Scientist: The target is a CRISPR-associated protein from Bacteroidota, with this sequence: MLLNLSNHPSANWSAEQTNAACNRWGGVEDLPFPQIPPTWTTDEVELLAEQYVVKIRQLNPLAVHLMGELTFCFSLVAKLQQIGISCVASTTQRNTIDNPDGTKIASFRFVLFRHFAELYPR

The starting minibinder is: QSRLGMLSAGDVELIKEVAERFIRRRLAAGSTAASFERLLAALQRAYARVRRKMRNGEYTPEEYSFLVIQARINEYMIIRAREVAERLAREEQ

Backbone model:
């Protein structure tokens, strides 16, 4: 299964995104994305990432979908890759729709899952 | 504090492995005694927050298993970070 660690619960994914994840990884499960207080130091963020490595290894996913606060995500990707767990992010295409009253809205469409670049090649 | 929650022996060993890898990486990067003392202070604050949430029931059932992991890592790391900080302080004197 794909472990979805993002602010977008898999129940709210489009059919296209859900089908892509199911086809590649056999299913999707959610792990709530943590709140990263803006006052936290680098050490506090790093420690939280280590705690998530433990939880993610217990869950034993085929890959982890990561989207959220940059410093936590970067730290966690580096750590997961060191233990051989693949990380992906989802990509979207933003479309602007002009309403008849002159206002604009944005709509977003899932395109694909993109792997994070390998930080620790062997 | 061995029974903060329901962790298997395998989970405990994983926590130690993760914590020791974290310490090794910081030592390899040349971290100082002062750096490890700042980490110790951050760990103590994080541990206090986790223990307060556990005491006050500020969690869902899903969140509780994560609080247990956080508590156990912080406990182990506090012991280890203190030991490392003391060793480095002696070496820097």
């Amino acid at each position: 299964m794909l472990l979805n660690l993002s602010n977008h619960p898999s129940a709210n994914w489009s059919a296209e995104q859900t089908n892509a994840a199911c086809n590649r990884w056999g299913g999707v499960e959610d792990l709530p994305f943590p709140q990263i207080p803006p006052t936290w130091t680098t050490d506090e963020v790093e420690l939280l990432a280590e705690q998530y490595v433990v939880k993610i290894r217990q869950l034993n996913p085929l890959a982890v979908h990561l989207m959220g606060e940059l410093t936590f995500c970067f730290s966690l990707v580096a750590k997961l890759q060191q233990i051989g767990i693949s990380c992906v992010a989802s990509t979207t295409q933003r479309n602007t729709i002009d309403n008849p009253d002159g206002t604009k809205i944005a709509s977003f469409r899932f395109v694909l899952f993109r792997h994070f670049a390998e930080l620790y090649p062997r | 504090q061995s029974r903060l929650g329901m962790l298997s022996a395998g989970d405990v060993e994983l926590i130690k492995e993760v914590a020791e890898r974290f310490i090794r990486r910081r030592l390899a990067a040349g971290s100082t005694a002062a750096s490890f003392e700042r980490l110790l202070a951050a760990l103590q604050r994080a541990y206090a927050r986790v223990r307060r949430k556990m005491r006050n029931g500020e969690y869902t059932p899903e969140e509780y298993s994560f609080l247990v992991i956080q508590a156990r890592i912080n406990e182990y790391m506090i012991i280890r970070a203190r030991e490392v900080a003391e060793r480095l302080a002696r070496e820097e004197q």

Colleague: All structures and binding changes here are computed by a model, not measured.

Scientist: The first design changes the binder's R to N at position 26 and N to Y at position 74. R26 forms a salt bridge with target D43, while N74 grazes target L47 and Q51. Does the pair reduce binding?

Colleague: No, predicted binding holds, and the starting design remains the incumbent. Y74 rests against target L47, but N26 has no stable partner, and the binder shifts, losing packing at positions 18, 22 and 43. Gains and losses may cancel.

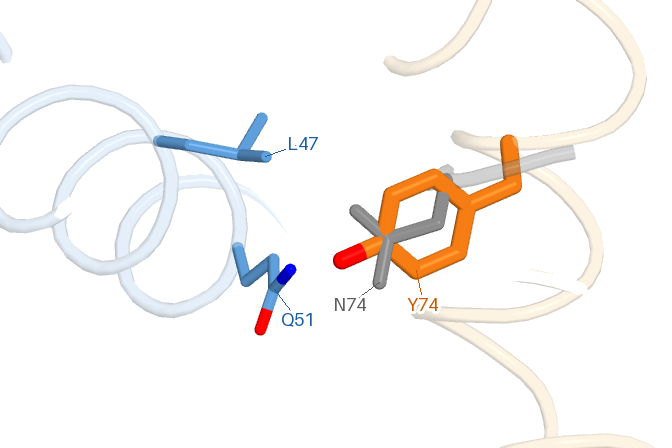
N to Y at position 74, with the old side chain gray, the new one orange, and target L47 and Q51 blue. The close-ups each come from a single predicted structure, whose polar contacts are dashed; the text goes by what most predictions agree on, which may be fewer bonds.

Scientist: Next come R to Y at position 21 and I to N at position 69. R21 pairs with target E50, and I69 lies against target V54 and K55. Does the binder become less sticky?

Colleague: Yes, it is predicted to be less sticky, and it cannot be placed reliably on the target. Either losing the salt bridge or making a hydrophobic contact polar could be responsible.

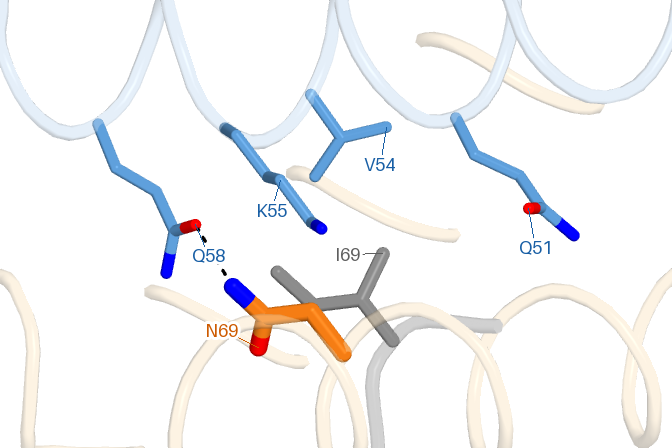
I to N at position 69, with target Q51, V54, K55 and Q58.

Scientist: Take V to Y at position 18 with R to Y at position 49. V18 touches target E50 and V54; R49 touches target W40 and pairs with E44. How does affinity compare with the incumbent's?

Colleague: Predicted affinity falls short, and the binding geometry is uncertain. Crowding at 18 and a lost charge pair at 49 are both plausible causes.

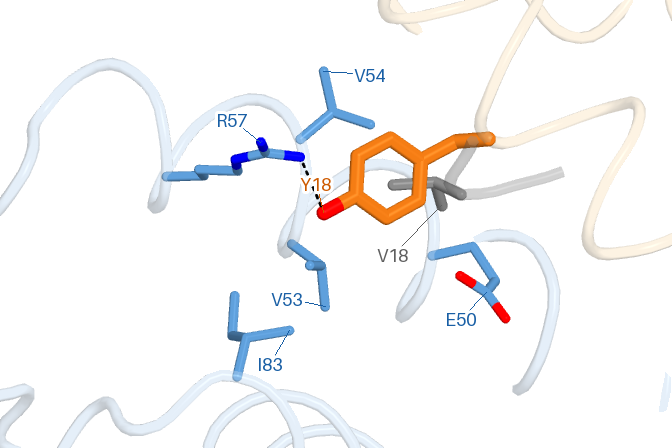
V to Y at position 18, with target E50, V53, V54, R57 and I83.

Scientist: D11, in the binder's first helix, hydrogen bonds to target Q58 and rests against it. True or false: D to E at position 11 weakens binding.

Colleague: False, predicted binding strengthens, and this becomes the incumbent. E11 keeps the same contacts, while binder M77 gains target L47 and binder I69 leaves target K55. The longer side chain may reach its partner more comfortably, though the contacts don't clearly explain the gain.

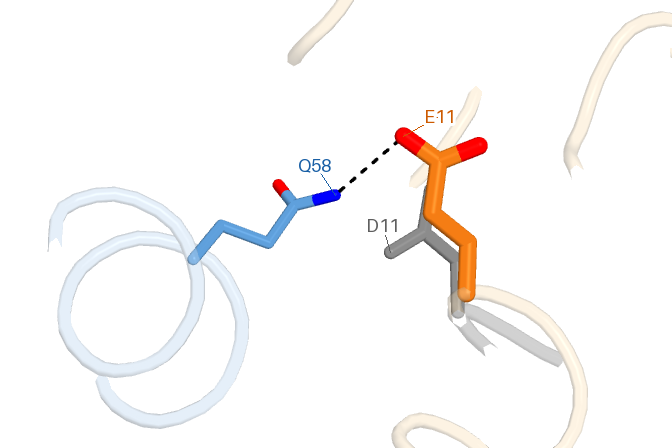
D to E at position 11, with target Q58.

Scientist: Now R to Y at position 49 alone, in the second helix, replacing the partner of target W40 and E44. True or false: it binds less tightly than the incumbent.

Colleague: True, far less tightly in the prediction, with no dependable placement. In this setting, tyrosine apparently cannot make up for the lost salt bridge.

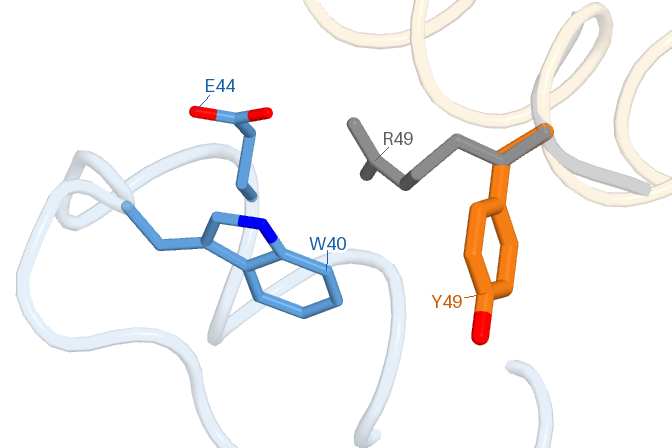
R to Y at position 49, overlaid on the earlier design's pose, with target W40 and E44.

Scientist: I73, in the binder's third helix, contacts target Q51. Does I to F at position 73 reduce binding?

Colleague: No, it greatly increases predicted binding and is carried forward. F73 spans target E50 and Q51, binder V18 reaches target V53, and binder N74 hydrogen bonds to target Q51, although binder M77 loses its contact. The broad ring probably fills space along the target helix and settles its neighbours.

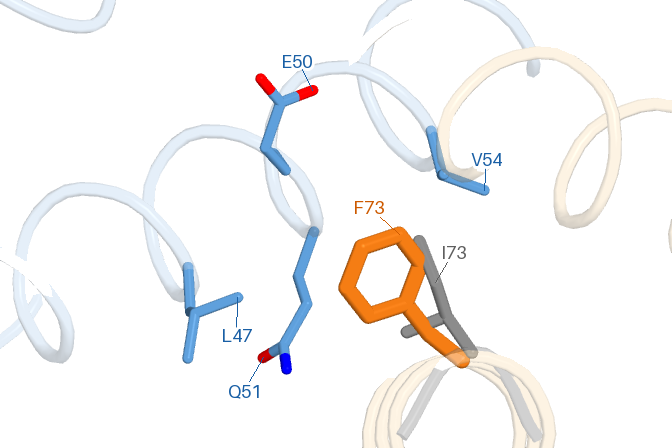
I to F at position 73, with target L47, E50, Q51 and V54.

Scientist: With F73 in place, binder R49 still meets target W40 and E44. Does R to Y at position 49 make this binder less sticky?

Colleague: Yes, the model has it less sticky, so R49 stays. Y49 finds no lasting contact, and binder A42 comes away from target D43. The salt bridge seems to be given up for nothing in return.

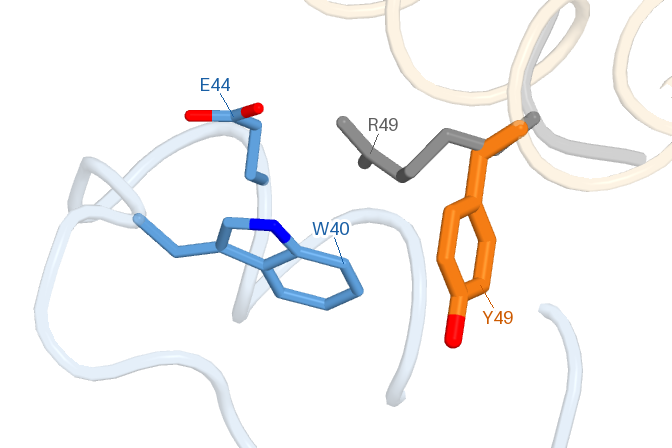
R to Y at position 49, with target W40 and E44.

Scientist: Binder F66 lies across target Q51, Y52 and K55. How does F to D at position 66 compare with the incumbent?

Colleague: It falls far short in predicted affinity. D66 forms a salt bridge with target K55, and binder R21 reaches target I83, but the ring's other contacts vanish, as do the hydrogen bonds from binder Q70 and N74 to target Q51. A charge pair seems a poor substitute for broad packing.

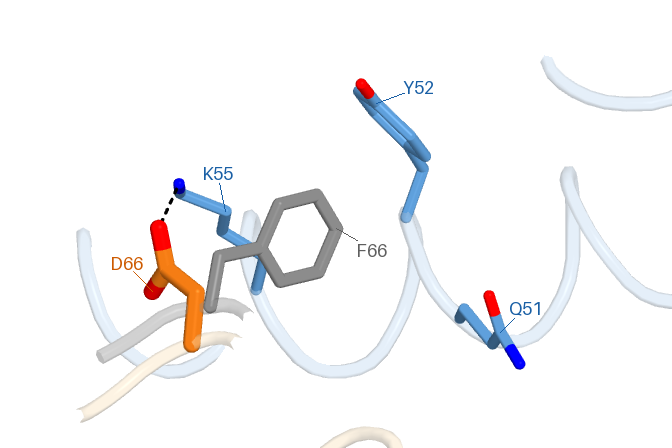
F to D at position 66, with target Q51, Y52 and K55.

Scientist: Binder F73 covers target E50 and Q51. True or false: F to V at position 73 makes a weaker binder.

Colleague: True, it is predicted to be much weaker. V73 reaches only target Q51, and binder V18, L39 and A42 lose contacts too. That supports the idea that bulk here helps seat the other helices.

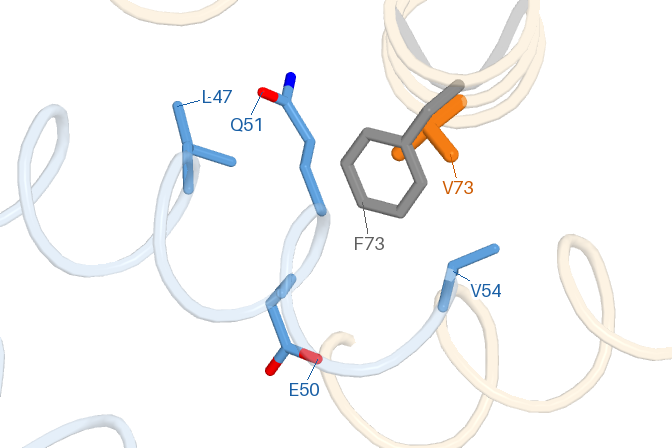
F to V at position 73, with target L47, E50, Q51 and V54.

Scientist: Consider L to A at position 43 with R to Y at position 49. L43 sits against target L47, and R49 against target W40 and E44. True or false: this design binds less tightly.

Colleague: False, it is predicted to bind more tightly, and both changes enter the incumbent. A43 only brushes target L47, while Y49 now nestles against target loop residues P37 and W40. Binder A42 and R45 gain packing with target E44, and binder F73 with target V54. Since tyrosine alone hurts, trimming position 43 may let the helix settle where the ring can reach the loop. Alanine without the tyrosine is untested.

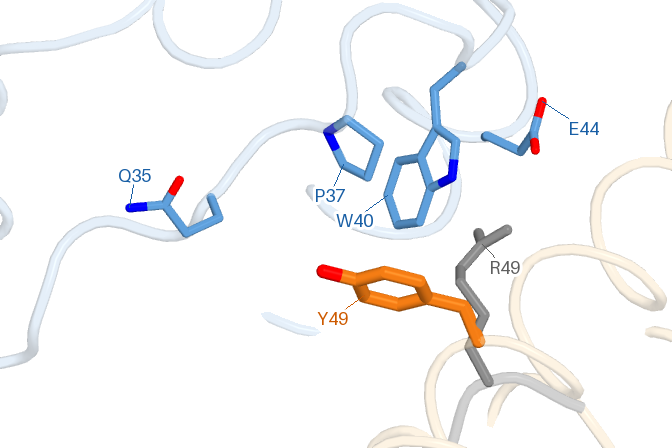
R to Y at position 49, with target Q35, P37, W40 and E44.

Scientist: Next are L to E at position 14 and N to L at position 74. L14 touches target V54 and R57; N74 hydrogen bonds to target Q51. Do they reduce binding?

Colleague: Yes, predicted binding drops. E14 forms a salt bridge with target R57, but both it and binder F73 lose target V54. L74 touches target Q51 without a hydrogen bond. Either change could carry the cost.

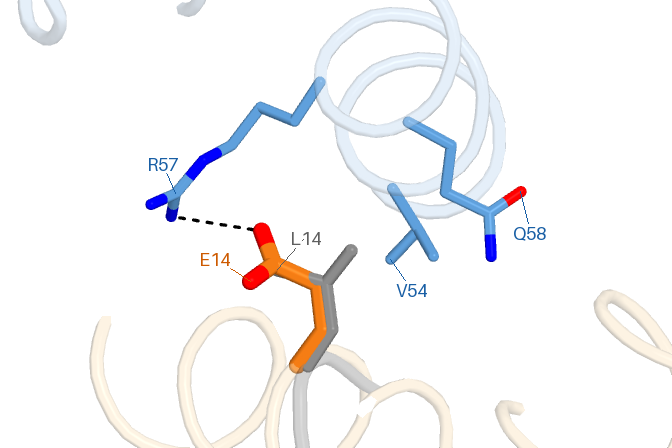
L to E at position 14, with target V54, R57 and Q58.

Scientist: What about A to E at position 43 with I to L at position 69? A43 skims target L47, and I69 meets target V54. Is the binder less sticky?

Colleague: Yes, far less sticky by prediction, with no trustworthy pose. Glutamate may fit badly beside a leucine on an acidic stretch of the target, but the altered branching at 69 could also matter.

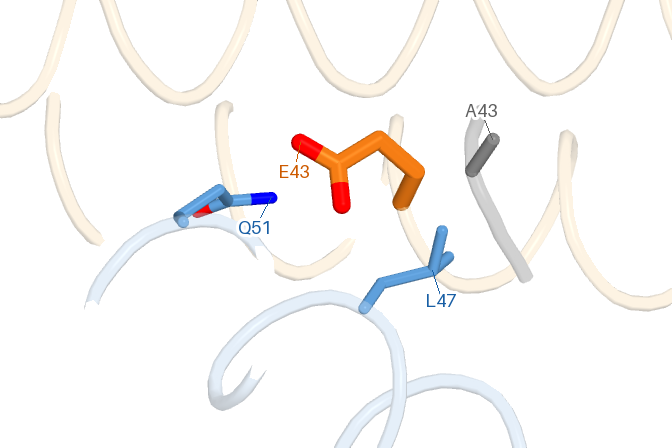
A to E at position 43, overlaid on the earlier design's pose, with target L47 and Q51.

Scientist: Then E to I at position 11 with A to K at position 43. E11 hydrogen bonds to target Q58, and A43 lies near target L47. How does this compare?

Colleague: Its computed affinity is far below the incumbent's, and its placement is unresolved. Isoleucine cannot make that side-chain hydrogen bond, and lysine may crowd the interface; the effects cannot be separated.

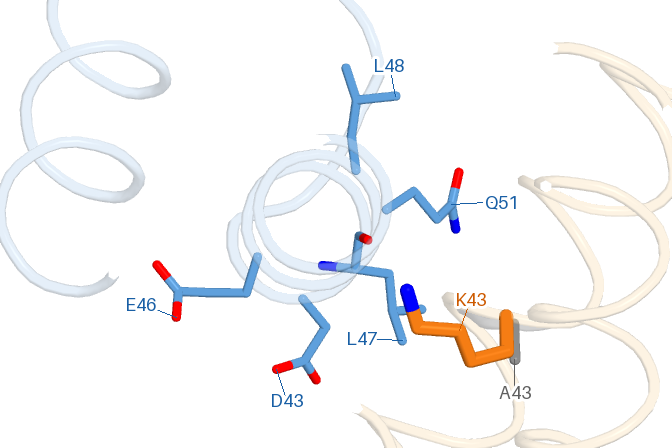
A to K at position 43, overlaid on the earlier design's pose, with target D43, E46, L47, L48 and Q51.

Scientist: Now A to S at position 42 and F to L at position 66. A42 contacts target D43 and E44; F66 covers target Q51, Y52 and K55. True or false: binding weakens.

Colleague: False, predicted binding barely shifts, so the incumbent stays. S42 keeps the same partners, and L66 meets target L31, Y52 and K55. Binder Q70 loses its hydrogen bond, but packing grows elsewhere. Unlike aspartate, leucine probably preserves enough hydrophobic surface.

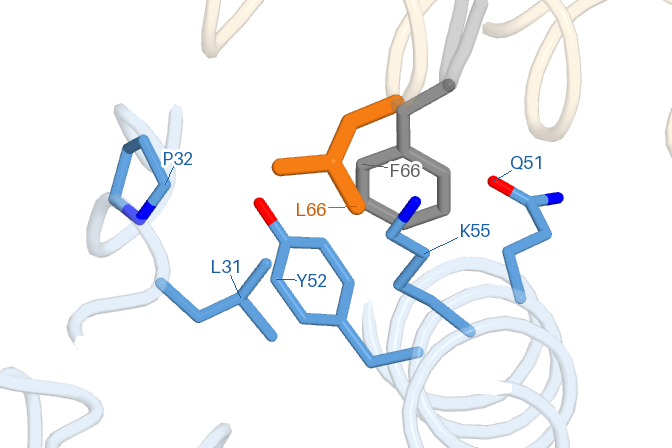
F to L at position 66, with target L31, P32, Q51, Y52 and K55.

Scientist: Binder Q70 touches and hydrogen bonds to target Q51. True or false: with Q to T at position 70, binding is less tight.

Colleague: True, modelled binding loosens. T70 still touches that glutamine but is probably too short for the hydrogen bond. A new contact between binder F22 and target L47 does not compensate.

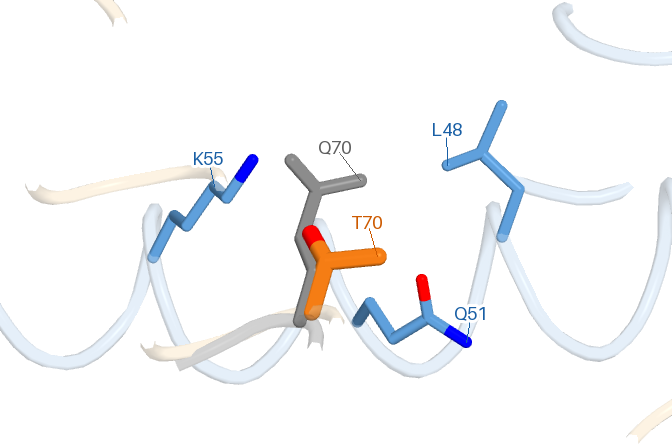
Q to T at position 70, with target L48, Q51 and K55.

Scientist: Binder R25 pairs with target E50 but sits near the target's positive K79. Does R to H at position 25 reduce binding?

Colleague: No, predicted binding holds, and the incumbent is unchanged. H25 merely grazes target Q82. Relief from repulsion may offset the lost salt bridge.

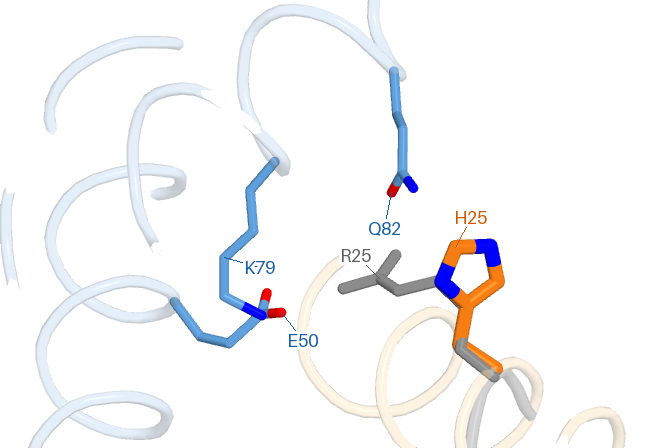
R to H at position 25, with target E50, K79 and Q82.

Scientist: Back to binder Q70 and its hydrogen bond to target Q51. Does Q to R at position 70 make the binder less sticky?

Colleague: No, it is predicted to be about as sticky, and Q70 stays. R70 retains the bond and also touches target L48. Together with threonine, this suggests that reach and hydrogen bonding matter more than charge.

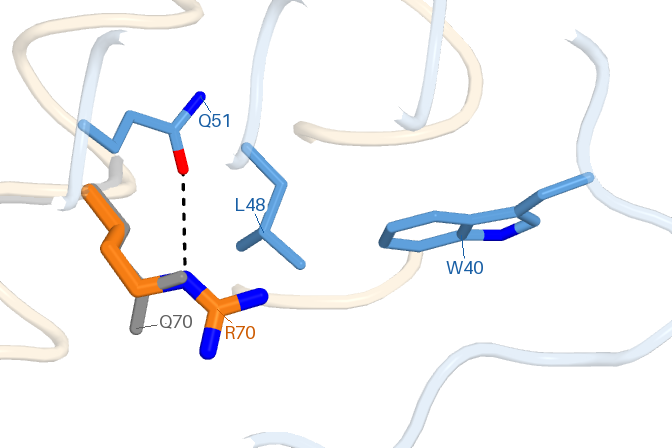
Q to R at position 70, with target W40, L48 and Q51.

Scientist: Binder V18 sits among target E50, V53 and V54. How does V to M at position 18 compare with the incumbent?

Colleague: It falls short in predicted affinity. M18 trades target E50 for R57, while binder L14 and E17 both lose that arginine. Despite new contacts elsewhere, the longer chain seems to displace useful neighbours.

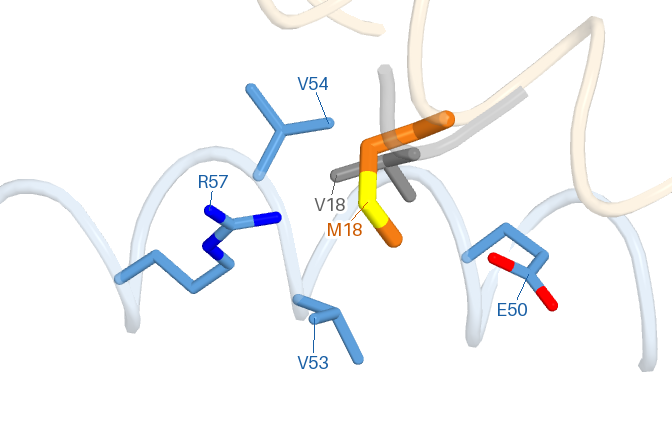
V to M at position 18, with target E50, V53, V54 and R57.

Scientist: Which design is best overall?

Colleague: The one carrying D to E at position 11, L to A at position 43, R to Y at position 49 and I to F at position 73. Its interface is confidently modelled, and its predicted binding is far better than the start's: QSRLGMLSAGEVELIKEVAERFIRRRLAAGSTAASFERLLAAAQRAYAYVRRKMRNGEYTPEEYSFLVIQARFNEYMIIRAREVAERLAREEQ

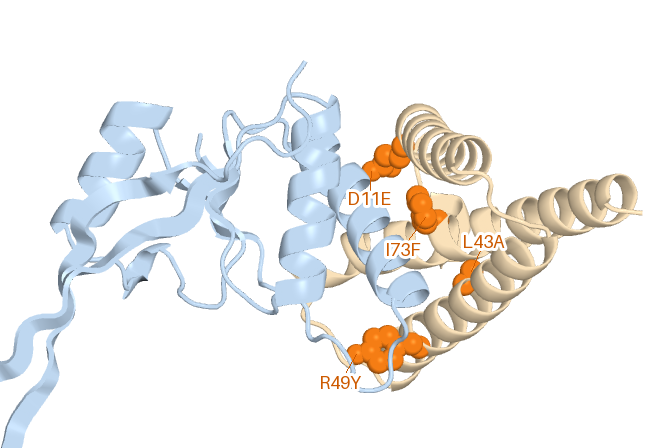
The final complex, with the target pale blue, the binder pale orange and side chains that differ from the start as orange spheres.

Scientist: What does this target want from a binder?

Colleague: The predictions favor hydrophobic packing along the target helix bearing E50, Q51 and V54: a large ring at binder position 73, phenylalanine or perhaps leucine at 66, and compact valine at 18, alongside L14 and I69. They favor a long hydrogen-bonding side chain at 70 for target Q51, and glutamate at 11 for target Q58. Around these, the best design keeps salt bridges from binder E17, R26 and R45 to target R57, D43 and E44, respectively. Tyrosine at 49 suits the target's P37 and W40 loop, but only in designs with alanine at 43.

The predictions disfavor shrinking 73, lengthening 18, shortening 70 or trading packing for charge at 66. Charged residues at 14 and 43 also look risky, though that evidence comes only from paired changes.